# Reading a minibinder interface on a FeoA family protein

The target was a FeoA family protein from Sporomusaceae, or possibly one domain of it. FeoA proteins are associated with bacterial ferrous iron uptake.

Target sequence: MKGVESMAEYLAVSHLKPGQRGRVVRLQTAEGKHIHKLTAFGLFPGAVVELEQTYPAFVLRLDRSRLAVDREIAGIILVNPIDG

Starting minibinder, 94 residues: SDEELIKRLKEKGLDALAELAAEGQIDIYASKTDEGIKAYNIIPKKKGKKRESERIEFVGFPEPVLPFSEFSEEEQEEILDQVIEQLEEYAKQQ

The site centered on the target strand from Ser65 to Val69, whose backbone paired with the binder's third strand. Nearby lay a helical surface of the target (His34, Lys37, Leu38, Phe41, Ile73), its Tyr55–Ala57 loop, and charged side chains including Glu50, Glu52, Arg61 and Arg66.

All structures and outcomes here came from prediction, and none from experiment. Each candidate added binder mutations to the running best, initially the starting design, and was compared with it.

## A39D + E52Q

Predicted binding was much weaker, and the complex could not be modelled reliably. Binder Ala39, in the second strand, had only grazed target Pro56, while loop residue Glu52 had no consistent partner. Such sparse contacts did not explain the loss.

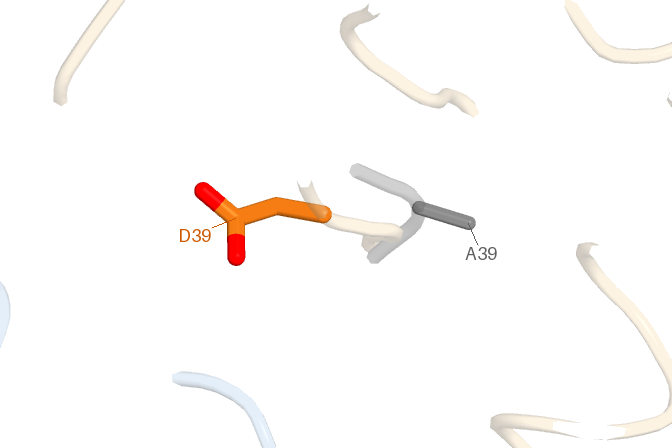
A39D is shown with the variant laid onto the earlier pose, old side chain gray and new orange; target residues, blue in close-ups, are too distant to appear. Only one of the repeated predictions is pictured each time, with dashes for its possible hydrogen bonds; the text goes by what most predictions agree on, which may be fewer bonds.

## I42E + Q86F

This pair weakened predicted binding. In the binder's second strand, Glu42 replaced a marginal isoleucine contact with a salt bridge to target Arg66, but neighboring Ile43 lost its backbone hydrogen bond to target Gln53. Phe86, in the third helix, lay against target Tyr55 and Pro56 as glutamine had.

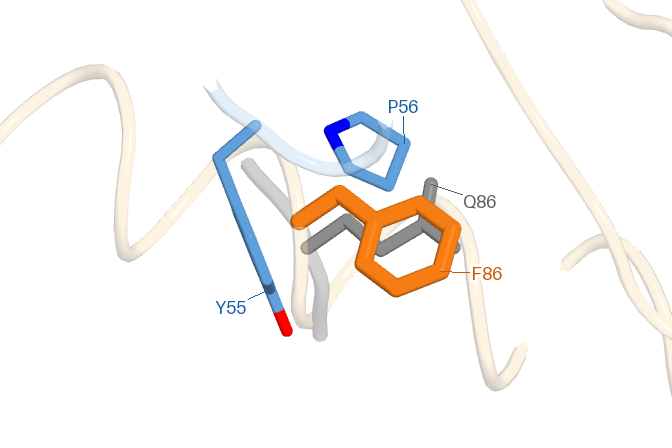
Q86F is shown with target Tyr55 and Pro56.

## K45Y + G60S

Predicted binding fell sharply, leaving no dependable pose. Binder Lys45 had rested on target Glu52 and Arg61, and Gly60 had brushed target His34, Asp70 and Ile73. Losing either the lysine's charge or the glycine's backbone freedom could have disturbed these loops.

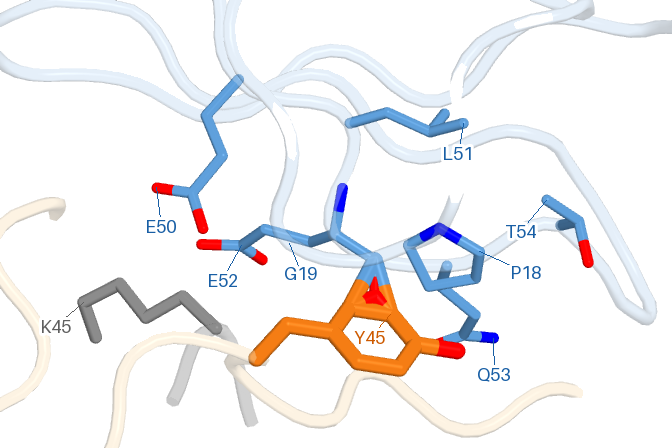
K45Y is shown with target Pro18, Gly19 and Glu50 through Thr54.

## D27H + S53W

Predicted binding was stronger, and this candidate became the running best. Binder Ser53 had lacked a steady partner, whereas Trp53 reached from its loop to target Arg66; a broad aromatic ring suits arginine's flat, charged end. Position 27, in the first strand, stayed off the interface, though an indirect contribution remained possible. Binder Lys45 also gained a backbone hydrogen bond to target Glu52, and Lys47 a salt bridge to target Glu50, albeit near the like-charged Arg61.

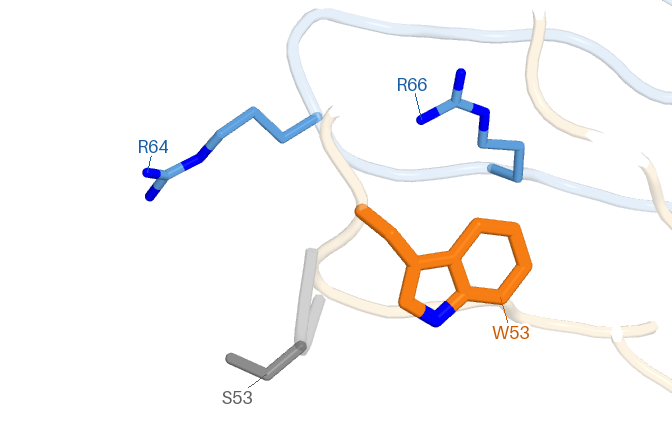
S53W is shown with target Arg64 and Arg66, the old binder laid onto the new pose.

## E54R + F61W

The candidate had far weaker predicted binding and no trustworthy pose. Binder Glu54 had met target Arg64 through packing and a backbone hydrogen bond, so arginine may have brought repulsion. Tryptophan may also have been too bulky where binder Phe61 had covered target Ala57 and Ala68 through Asp70.

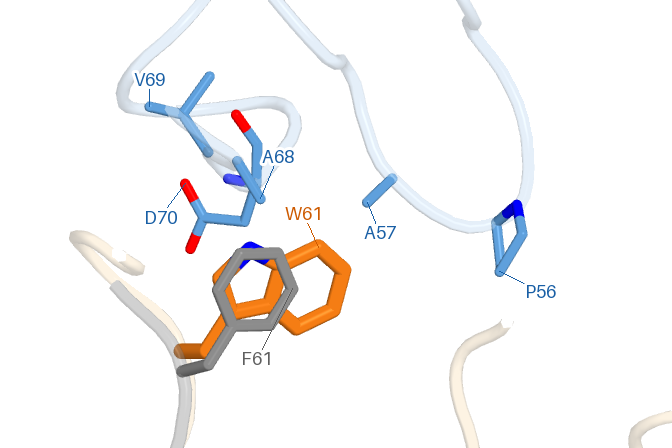
F61W is shown with target Pro56, Ala57, Ala68, Val69 and Asp70.

## N41L + K45E

A large drop in predicted binding followed. Binder Leu41 kept the backbone hydrogen bond to target Gln53 but could not make asparagine's side-chain bond. Binder Glu45 retained lysine's contacts with target Glu52, now placing acid beside acid. Either change could have hurt, and packing on target Arg61, Asp70 and Ile73 also slipped.

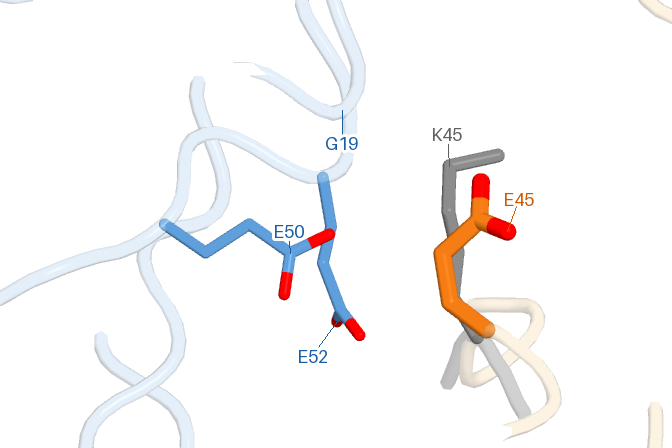
K45E is shown with target Gly19, Glu50 and Glu52.

## R55N + F58L

Predicted binding was much weaker, with the binder's placement uncertain. Its loop residue Arg55 had packed against and hydrogen-bonded to target Ser65, and its third-strand Phe58 had covered target Ala68. Both replacements were smaller, perhaps leaving the strand pairing less supported.

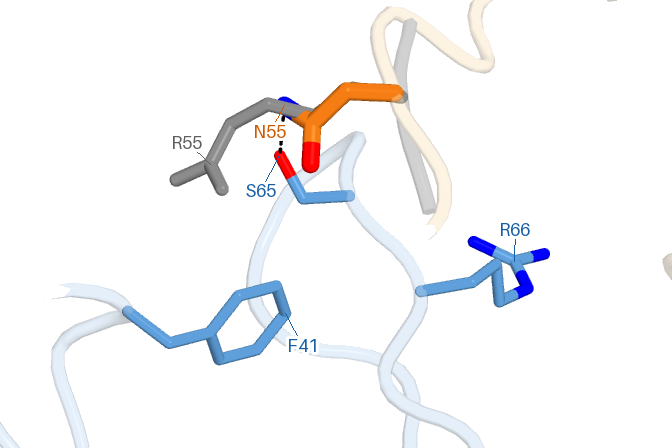
R55N is shown with target Phe41, Ser65 and Arg66.

## K45R + E57H

Predicted binding was essentially unchanged, so the running best stayed. Binder Arg45 kept its contacts with target Glu52 and reached Pro18 and Gly19 too, while binder Lys47 lost its salt bridge. Like glutamate, binder His57 touched target Phe41 and paired with the backbone of Arg66 and Ala68, suggesting that its negative charge was dispensable here.

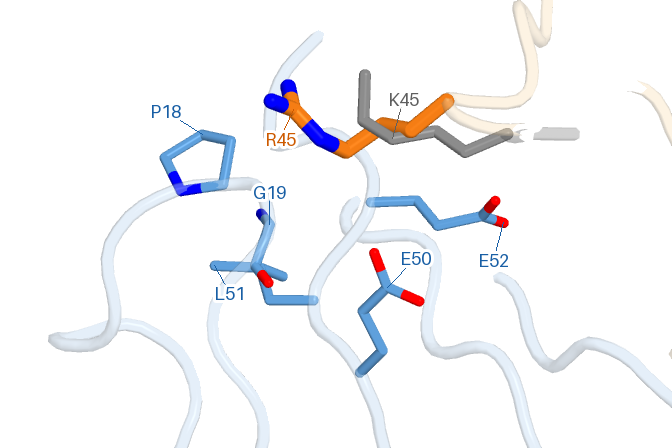
K45R is shown with target Pro18, Gly19, Glu50, Leu51 and Glu52.

## I56F + V59F

Enlarging these third-strand residues weakened predicted binding greatly. Binder Phe56 added target Ala68 to its contact with Arg66, and Phe59 met the same target residues as valine: His34, Lys37, Leu38, Leu67 and Ile73. Crowding in that pocket was a plausible cause, since binder Phe61 left target Ala57 and binder Glu63 lost its salt bridge to target Lys37.

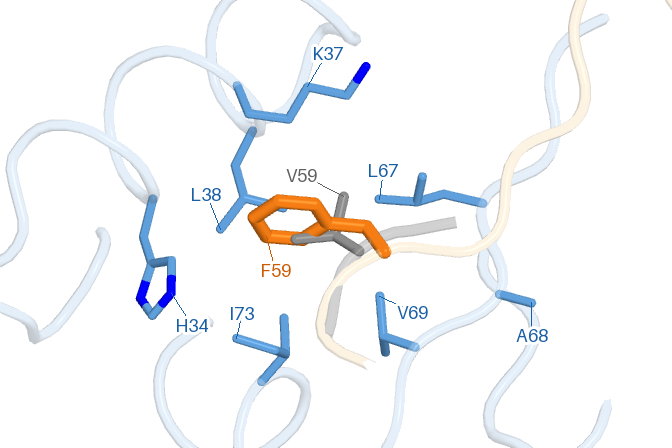
V59F is shown with target His34, Lys37, Leu38, Leu67, Ala68, Val69 and Ile73.

## I43M + K47R

Predicted binding held about level, and neither loop mutation was kept. Binder Met43 preserved the backbone hydrogen bond to target Gln53, which needs no particular side chain. Binder Arg47 had no steady partner, so the lysine's attraction to target Glu50 and repulsion from Arg61 both disappeared, possibly offsetting each other.

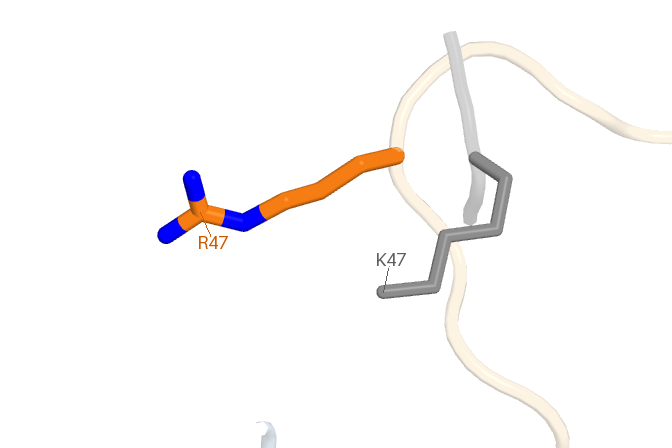
K47R is shown with the old binder laid onto the new pose and no target residue near enough to draw.

## F58L + E63A

This candidate was predicted to bind far more weakly, and its pose was unresolved. It removed the binder's aromatic ring over target Ala68 and the loop glutamate that paired with target Lys37. F58L had now appeared in both this and an earlier steep decline, though never alone.

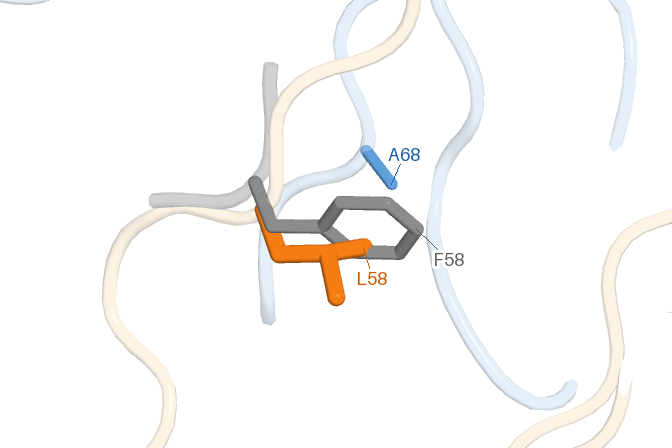
F58L is shown with target Ala68.

## E57V + F61Y

Here predicted binding dropped steeply. Binder Val57 kept the strand pairing and added target Leu67 to its Phe41 contact. Binder Tyr61 hydrogen-bonded to the backbone of target Val69 and Asp70 but gave up phenylalanine's packing on Ala57 and Ala68. Binder Lys45 also left target Glu52. New polar contacts, including salt bridges elsewhere, apparently did not repay the lost packing.

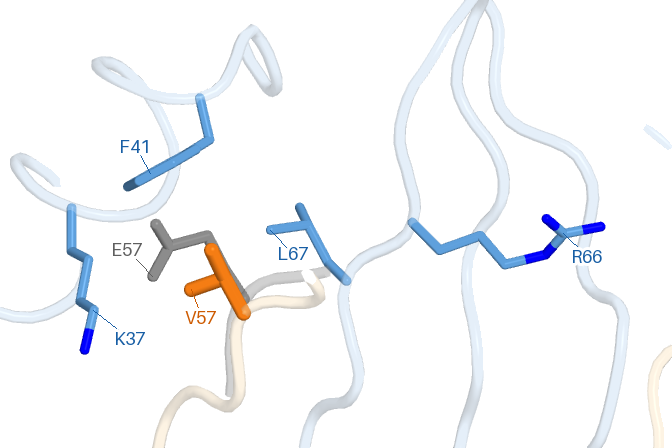
E57V is shown with target Lys37, Phe41, Arg66 and Leu67.

## P44R + E54S

The result was weaker predicted binding. Binder Arg44 only skimmed target Arg66, much as proline had. Binder Ser54 still touched target Arg64, but an ordinary hydrogen bond to that residue's backbone replaced the backbone-to-backbone pairing. Removing proline may have loosened the binder loop, whose Lys45 lost hold of target Glu52.

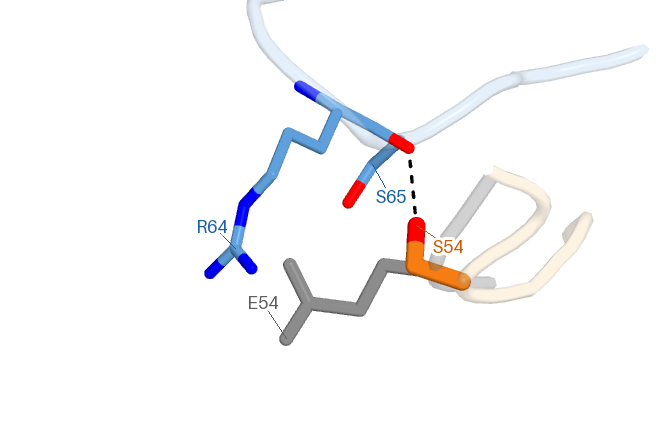
E54S is shown with target Arg64 and Ser65.

## I43M + F58Y

Predicted binding weakened greatly. Binder Met43 again kept its bond to target Gln53, while Tyr58 stayed on target Ala68 and gained a backbone hydrogen bond to Lys37. The salt bridge to target Glu50 passed from binder Lys47 to Lys45. Earlier tolerance of I43M cast suspicion on the added hydroxyl, but the contacts offered no clear cause.

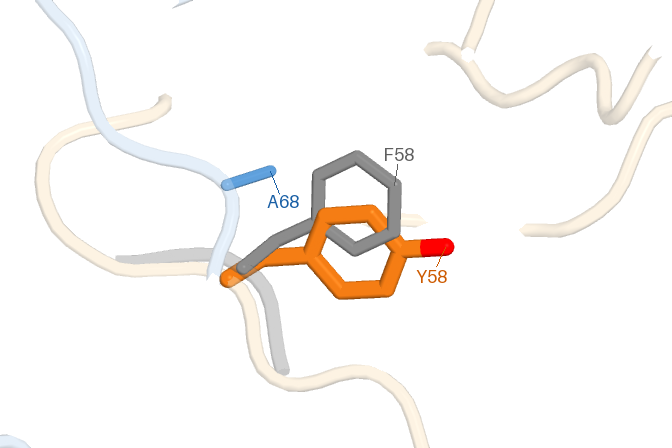
F58Y is shown with target Ala68.

## K47E + R55M

These mutations gave weaker predicted binding. Reversing the charge at binder position 47 exchanged partners: it now attracted target Arg61 and repelled Glu50. Binder Met55 kept the backbone pairing with target Arg66 but lost arginine's packing and hydrogen bond to Ser65, a possible source of the decline.

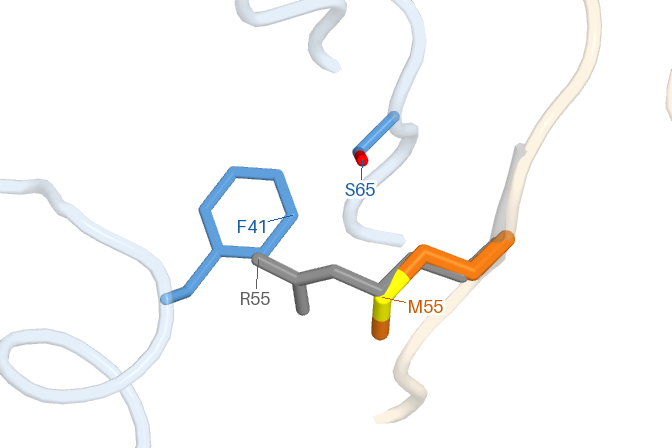
R55M is shown with target Phe41 and Ser65.

## K47R + F61L

Predicted binding grew stronger, making this the running best. Binder Arg47 this time retained lysine's contacts with target Glu50 and Arg61. Binder Leu61 covered target Ala57 and Ala68 through Asp70 as phenylalanine had, and binder Tyr40 gained contact with Ala57. A compact nonpolar side chain may have fitted this patch better, although neither mutation was tested alone.

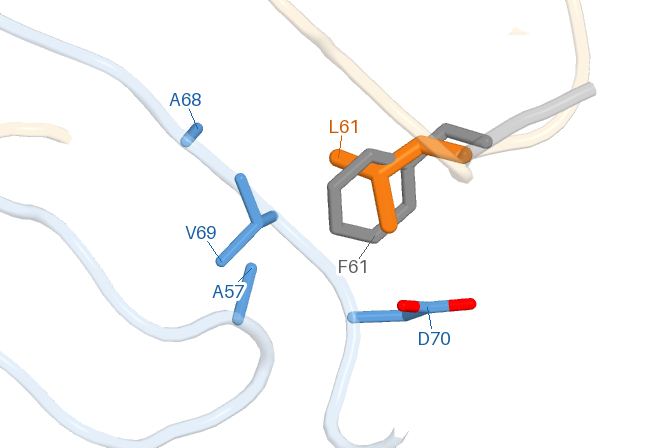
F61L is shown with target Ala57, Ala68, Val69 and Asp70.

## R55E + Q93N

The pair was predicted to bind more weakly. Binder Glu55 kept the backbone pairing with target Arg66 but lost arginine's packing on Phe41 and Ser65, and binder Glu54 lost its backbone bond to target Arg64. Position 93, in the third helix, had no steady contact either way, making position 55 the likelier cause.

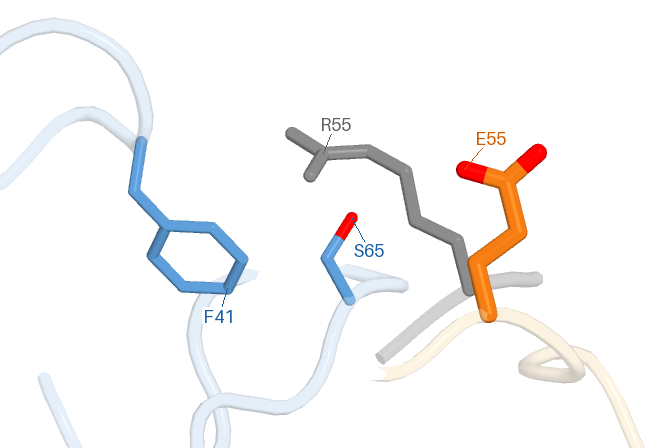
R55E is shown with target Phe41 and Ser65.

## E63K + E89K

Predicted binding became weaker. Binder Lys63 turned a salt bridge with target Lys37 into a meeting of like charges, a plausible penalty. Binder Lys89, in the third helix, packed on target Tyr55 more fully than glutamate had, but binder Asn41 lost its side-chain bond to target Gln53.

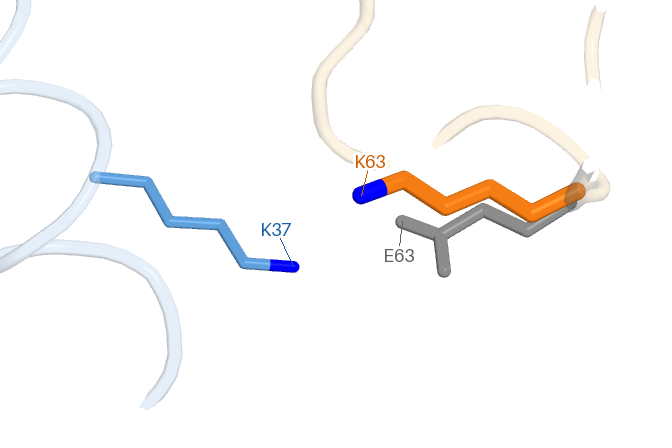
E63K is shown with target Lys37.

## F58S + Q93L

Predicted binding was far weaker. Binder Ser58 still touched target Ala68 and gained a backbone hydrogen bond to Lys37, but offered little of phenylalanine's nonpolar surface. Binder Leu93 remained off the interface, and Arg47 lost its salt bridge to target Glu50. The ring may have supported the binder's own strand as well as the interface.

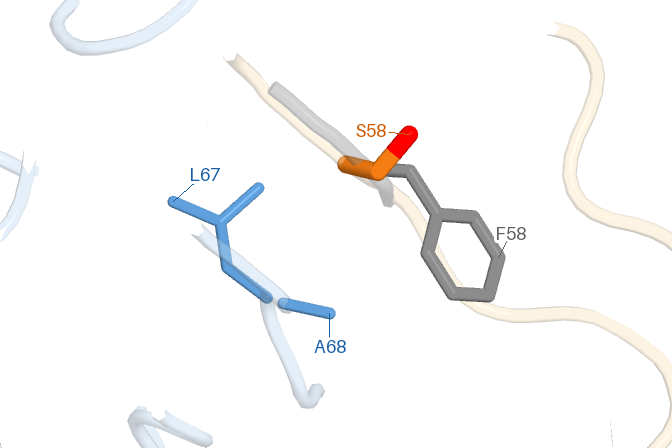
F58S is shown with target Leu67 and Ala68.

## The final design

The best design carried D27H + S53W + K47R + F61L. Its predicted binding was much stronger than that of the starting design, and its interface was modelled with confidence.

Final sequence: SDEELIKRLKEKGLDALAELAAEGQIHIYASKTDEGIKAYNIIPKKRGKKREWERIEFVGLPEPVLPFSEFSEEEQEEILDQVIEQLEEYAKQQ

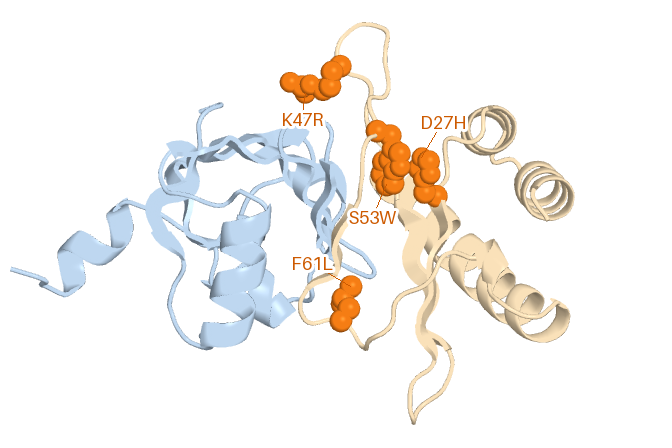
The final complex is shown with the target pale blue, the binder pale orange, and side chains that differ from the start as orange spheres.

## What the target wanted from a binder

The predictions favored backbone pairing from binder positions 54, 55, 57 and 59 to target Arg64, Arg66 and Ala68. Around it they favored compact nonpolar side chains: binder Val59 in the pocket by target Leu38, Leu67 and Ile73, and Leu61 over target Ala57 and Val69. Binder Phe58 suited target Ala68, and Trp53 suited target Arg66.

At the edges, the favored binder residues were Arg55 by target Phe41 and Ser65, Asn41 by target Gln53, acids at 54 and 63 facing target Arg64 and Lys37, and positive side chains at 45 and 47 near target Glu52 and Glu50.

Since mutations came in pairs, these preferences remained inferences. The predictions argued against larger aromatics at binder positions 59 and 61, replacing Phe58 or Arg55, reversing charges at the edges, and trading nonpolar packing for extra polar contacts.